Student: The target is a SnoaL-like domain-containing protein from Pseudomonadota: MSDITAAVPAAEPDHDRLLRANLERIFNERDAVVRAAALDQLYVAEPILFEPDNVVRGRAAIGAVAGALLDRFGPTFRFRPVGRAVGHHGMGSLRWEAGPEGGPIAVTGTDVAEIVDGRIGRLWVLLDPPVA

The starting minibinder is: MELLEDLSEEEEDEMEERMERQLEEMEEQFEEAKEEFERLKRGGDGGDDDALNALRFIMRMLKYMYENLLPEYLRFVRRRRRRR

Predicted starting complex, target first:
Amino acid sequence: MSDITAAVPAAEPDHDRLLRANLERIFNERDAVVRAAALDQLYVAEPILFEPDNVVRGRAAIGAVAGALLDRFGPTFRFRPVGRAVGHHGMGSLRWEAGPEGGPIAVTGTDVAEIVDGRIGRLWVLLDPPVA
Amino acid sequence: MELLEDLSEEEEDEMEERMERQLEEMEEQFEEAKEEFERLKRGGDGGDDDALNALRFIMRMLKYMYENLLPEYLRFVRRRRRRR
Repeated sequence: MSDITAAVPAAEPDHDRLLRANLERIFNERDAVVRAAALDQLYVAEPILFEPDNVVRGRAAIGAVAGALLDRFGPTFRFRPVGRAVGHHGMGSLRWEAGPEGGPIAVTGTDVAEIVDGRIGRLWVLLDPPVA
Repeated sequence: MELLEDLSEEEEDEMEERMERQLEEMEEQFEEAKEEFERLKRGGDGGDDDALNALRFIMRMLKYMYENLLPEYLRFVRRRRRRR
């Protein structure tokens, strides 16, 4: 009667691994060559990044956004996951916080990804609005 | 931000000054990013789409960072003034 621990059938994409890797290996990676290699591994050939005020197309362009953010916000600025990613049917969601090391959390948000054959196809970056 | 219940007057001064510096830095970075964005947009460089993309998101993040911190700063200052 105790089948509660029975394994779920295989075929679910590993949302948590992929979305965490996106934060660590791309949006937290300051070495442009290392970041470019991660983009080739984690993203489809022609990905799309949706931001509140912009749409960014292509691995190289997405990498440029990540690099510029890190350059602007200083050497200890990082995105950090909050909890695990969740998802199903090719969609994954991961909450995050960002700010300098040792400093306050400066901004929070959520990454929502369309996952195609184990890679990110489309990525929505949802910034939490300021708390009233 | 952690709740600090019993700060000394000196520690409260330091906390207030830190928040002020952070707000000033965010404002300065926002204005610098805005100025660079407008300069690049007027320059008509076809190869600067990456820079414009990055600056749009940087400005949005700075705006939200500032708007998150400002209410905390004002509450801190108001509490100090009312209790003193």

How does it sit?

Tutor: Its third helix supplies most of the interface. Binder F57, I58, M61, L62 and M65 meet a hydrophobic patch that includes target L69, F73, V107 and L127. Around it, binder E32 and R60 form salt bridges with target R72 and D53, while binder N68 hydrogen-bonds to the backbone of target A106. All structures and binding changes here are computational predictions, not observations.

Student: With that as the template, what does D50→K do to the binder?

Tutor: Predicted binding is about the same. This third-helix aspartate rests against target A61, and lysine also reaches A60 and A64. Alanines offer no charged partner, which may explain why reversing the charge matters little.

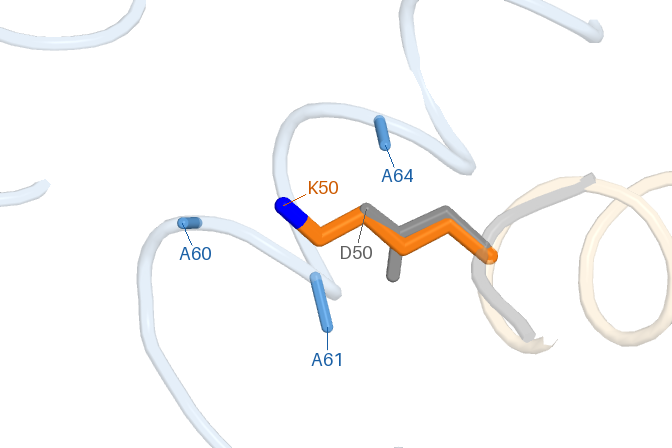
Binder D50→K beside target A60, A61 and A64, with the old side chain gray, the new one orange and target residues blue. Throughout, dashed lines are the polar contacts of just the one model drawn; the discussion ignores those that don't recur across predictions.

Student: What about R56→K with L62→V?

Tutor: That mutant is predicted to bind worse. Both third-helix positions keep their partners, target N54 and F73 respectively, but binder N68 loses its backbone hydrogen bond, and binder Y64 and M65 lose some packing. Shorter side chains may seat the helix differently, though neither replacement can be singled out.

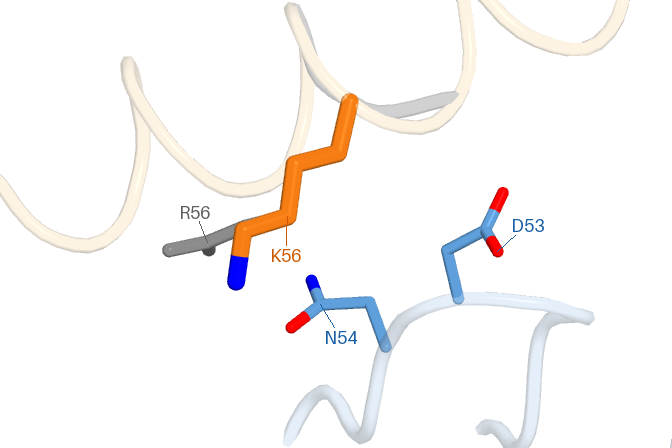
Binder R56→K with target D53 and N54.

Student: And E67→A?

Tutor: It is expected to enhance affinity, so it enters the template. Both side chains touch target P130. Alanine favors a helix and removes a charge beside that nonpolar ring, either of which could help. Elsewhere, binder R56 gains contact with target D53, while binder N53 loses a hydrogen bond to target N54.

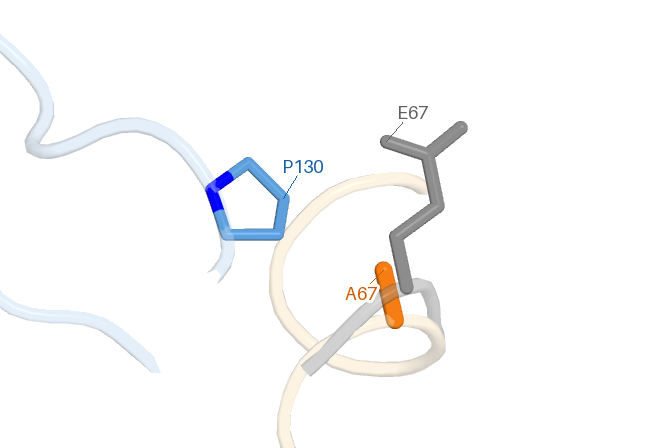
Binder E67→A next to target P130.

Student: How does M1→I fare?

Tutor: Expected affinity hardly moves. Neither residue makes lasting contact with the target from this loop at the binder's tip.

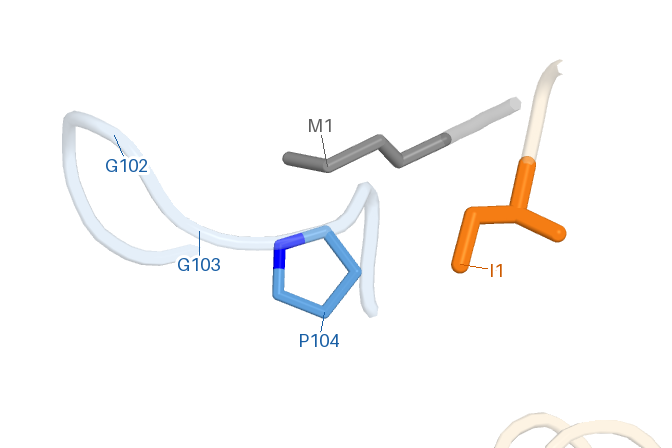
Binder M1→I with target G102, G103 and P104.

Student: What happens with E36→D and M61→P?

Tutor: Together they are predicted to diminish binding greatly. In the second helix, aspartate keeps the glutamate's salt bridge to target R72. Binder M61 lies against target F73, F77 and F79, whereas proline touches F73 and L127. Proline also lacks the backbone NH a helix needs, making it the likelier cause, although it is not tested alone.

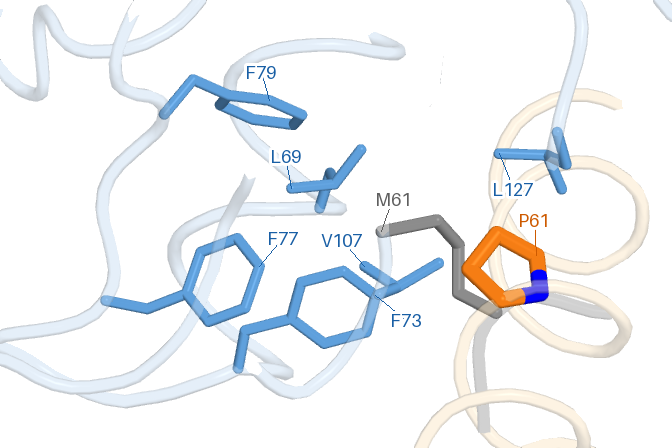
Binder M61→P among target L69, F73, F77, F79, V107 and L127.

Student: What does R60→T do?

Tutor: It leaves predicted binding essentially unchanged. Threonine stays against target P52 and swaps the salt bridge to target D53 for a hydrogen bond. A neutral polar partner seems enough for that aspartate.

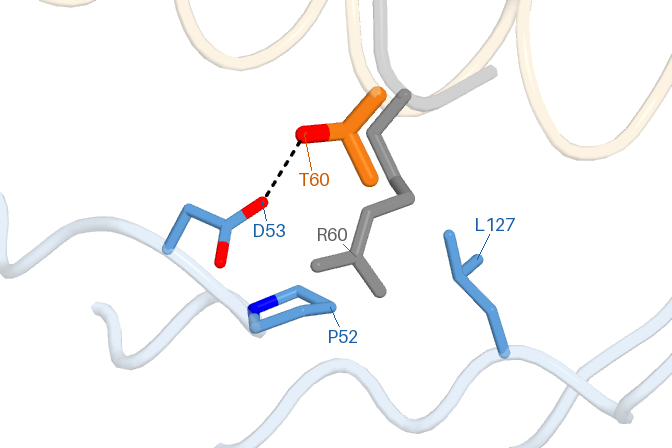
Binder R60→T near target P52, D53 and L127.

Student: And Y64→A?

Tutor: The mutant is expected to bind about as well as the template. Tyrosine spans target L127 through P130, while alanine only grazes target A106 and V107. The contacts don't explain why losing the ring costs so little.

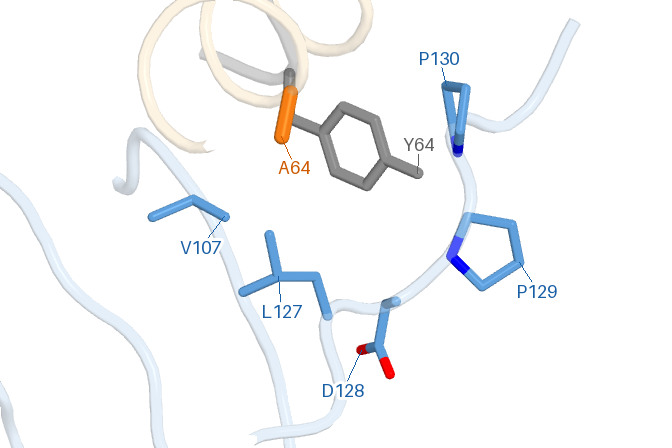
Binder Y64→A with target V107 and L127 through P130.

Student: How about N68→F?

Tutor: This replacement is expected to reduce affinity. Phenylalanine leans on target I105 and A106, but its side chain cannot reproduce the asparagine's hydrogen bond to the A106 backbone. The packing apparently does not make up for it.

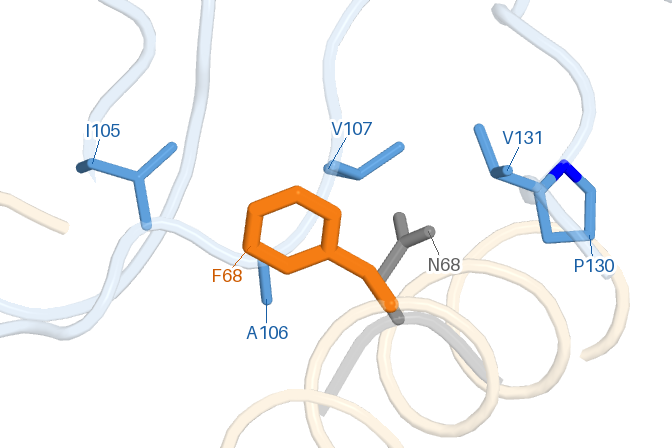
Binder N68→F beside target I105, A106, V107, P130 and V131.

Student: What comes of F57→M with P71→A?

Tutor: The pair is predicted to boost binding, and both carry forward. Methionine keeps the phenylalanine's contacts with target E51, P52, L69 and L127, giving up V125. Further along the helix, alanine brushes target V131 where proline had no stable contact, and binder N68 gains a hydrogen bond to the V131 backbone. A flexible side chain may fit better, or removing proline may steady the helix. This mutant cannot separate the two.

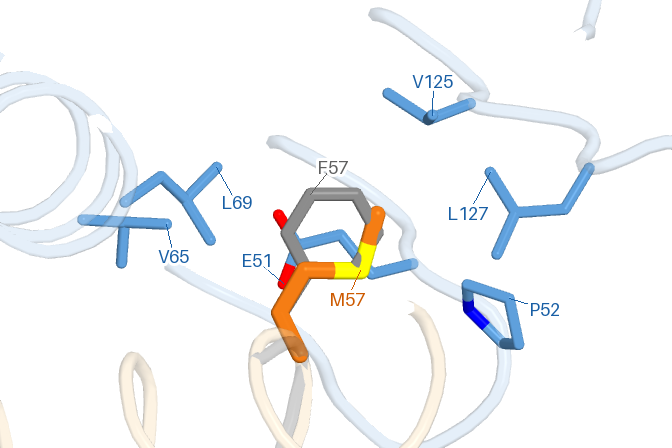
Binder F57→M among target E51, P52, V65, L69, V125 and L127.

Student: And N53→M?

Tutor: No real change in affinity is predicted. Methionine gives up the side-chain hydrogen bond to target N54 but keeps the backbone one, and still lies against target N54 and V56. The amide seems dispensable.

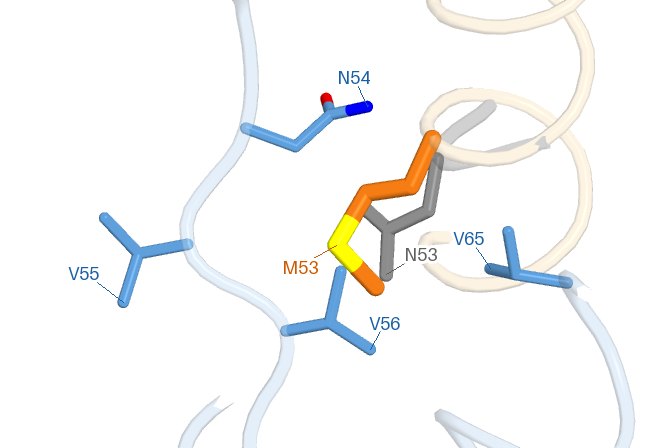
Binder N53→M near target N54, V55, V56 and V65.

Student: What about A33→R with R60→N?

Tutor: The result is predicted to bind worse. In the second helix, an alanine that skims target R72 becomes a positive charge close to it. Meanwhile, asparagine loses the salt bridge to target D53 and makes only faint contact nearby. Repulsion is plausible, given that binder position 60 tolerates threonine, but threonine keeps a hydrogen bond that asparagine lacks, so either replacement could contribute.

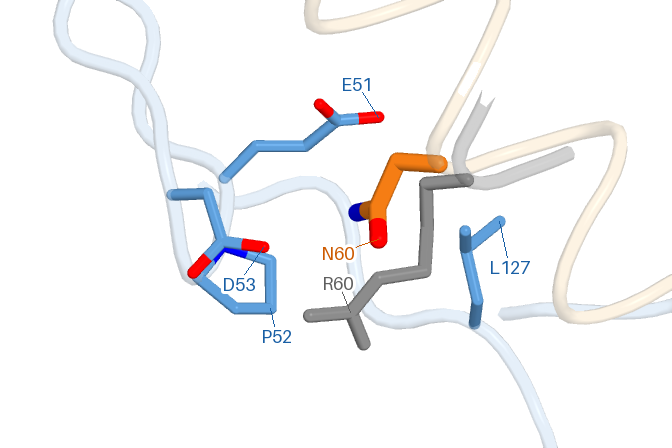
Binder R60→N with target E51, P52, D53 and L127.

Student: How does A54→G turn out?

Tutor: It is predicted to bind better, and this becomes the template. Alanine and glycine both make only light contact with target V65 and A68. Binder I58 gains contact with target A68, while binder N53 and R56 lose some of theirs. Glycine usually destabilizes a helix, but dropping the methyl group may let this one settle closer.

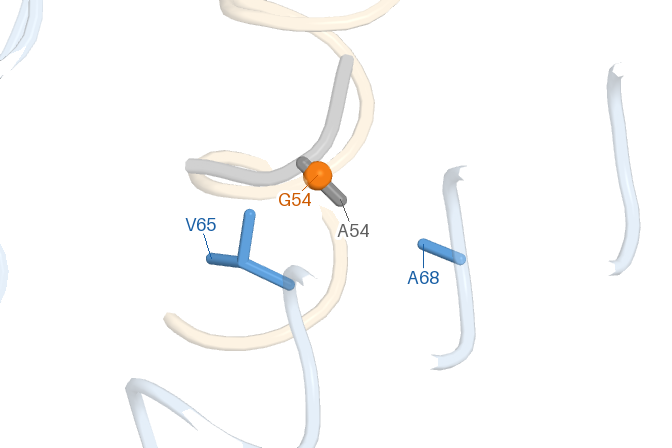
Binder A54→G facing target V65 and A68.

Student: And N68→R?

Tutor: Predicted affinity stays roughly level. Arginine touches target I105 and A106, as phenylalanine does, but also hydrogen-bonds to the I105 backbone in place of the asparagine's bond to A106. This suggests that a bond to the backbone here matters more than side-chain size.

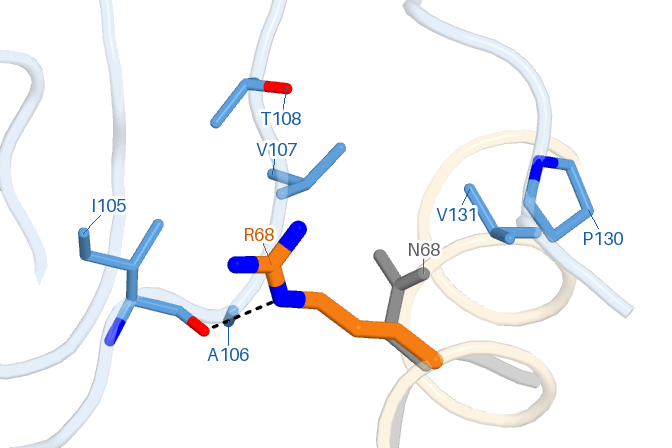
Binder N68→R beside target I105 through T108, P130 and V131.

Student: What if D50→K and Y64→A are combined?

Tutor: The mutant is expected to bind much like the template. Lysine touches target A64 just as aspartate does, while alanine trades the tyrosine's broad contact for a light touch on target A106, V107 and L127. That agrees with each replacement alone.

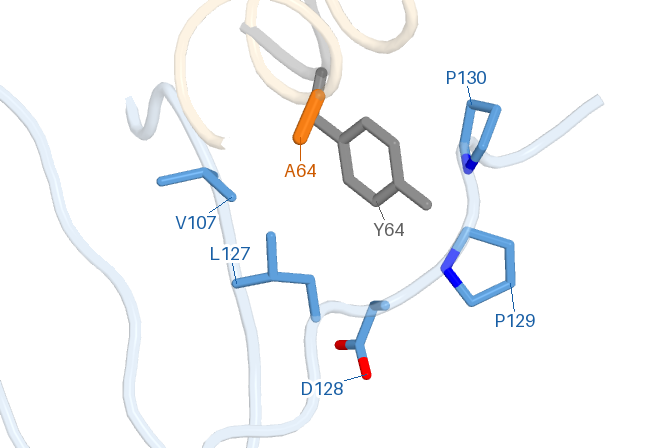
Binder Y64→A near target V107 and L127 through P130.

Student: What does M57→V do?

Tutor: It is predicted to diminish binding. Valine keeps target E51 and L69 and picks up V65, but no longer reaches L127. Short and branched near the backbone, it probably fills the site less well and suits the helix less than methionine.

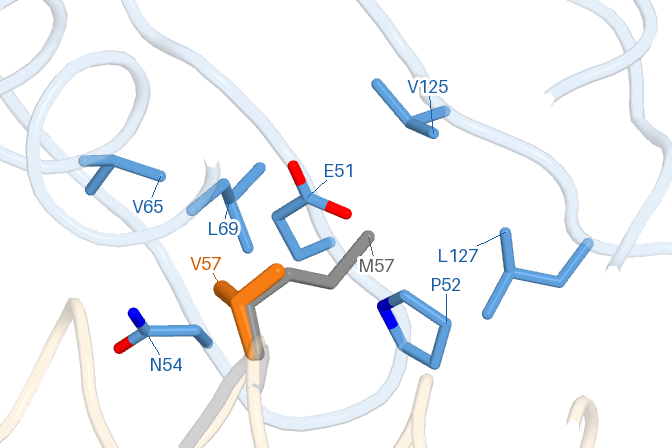
Binder M57→V among target E51, P52, N54, V65, L69, V125 and L127.

Student: And R60→S with Y64→A?

Tutor: Little difference in binding is predicted. Serine hydrogen-bonds to target D53, and binder K63 takes over the salt bridge, which may compensate for the arginine. Of the tyrosine's partners, alanine keeps only target L127.

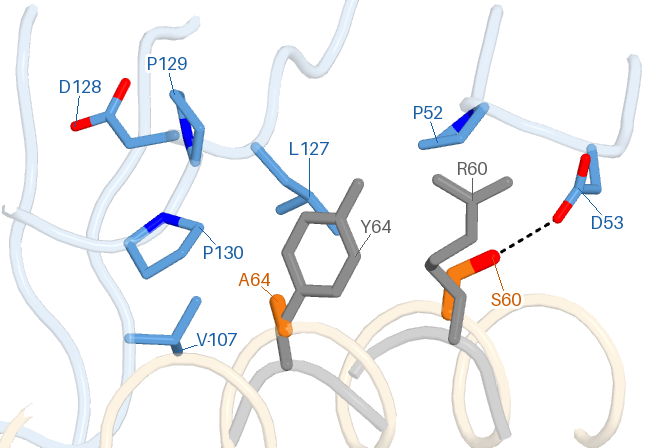
Binder R60→S and Y64→A with target P52, D53, V107 and L127 through P130.

Student: Which design is best overall?

Tutor: The template carrying A54→G, F57→M, E67→A and P71→A. It is predicted to bind far better than the start, with a confidently modelled interface.

Its sequence is: MELLEDLSEEEEDEMEERMERQLEEMEEQFEEAKEEFERLKRGGDGGDDDALNGLRMIMRMLKYMYANLLAEYLRFVRRRRRRR

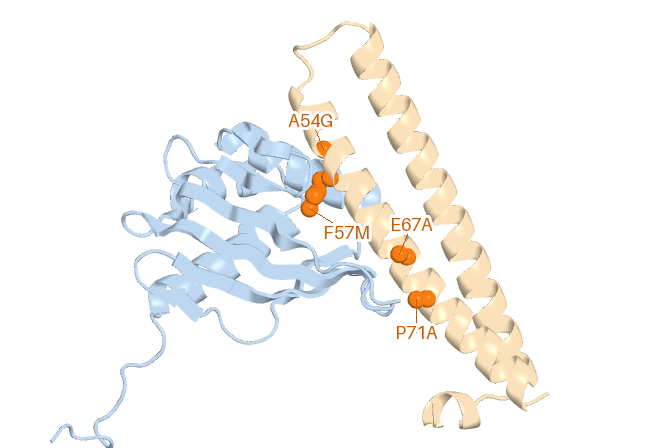
The final complex, with the target pale blue, the binder pale orange and side chains that differ from the start as orange spheres.

Student: So what does this target want from a binder?

Tutor: The predictions favor an unbroken helix laying hydrophobic side chains across target L69, F73, F77, F79, V107 and L127. Binder M57, I58, M61, L62 and M65 carry that face, though only position 57 is varied alone, and there methionine outdoes valine. They also favor glycine at binder position 54, alanine at 67, and a side chain at 68 that can hydrogen-bond to the target backbone.

At binder position 60, arginine or a small hydroxyl residue can serve target D53, while E32 supplies an acidic partner for target R72. Binder positions 1, 50, 53 and 64 tolerate the replacements tried.

The predictions argue against valine at binder position 57 and phenylalanine at 68. Less certainly, because these come from paired replacements, they disfavor proline within the binding helix, positive charge beside target R72, and shortening binder R56 and L62 together.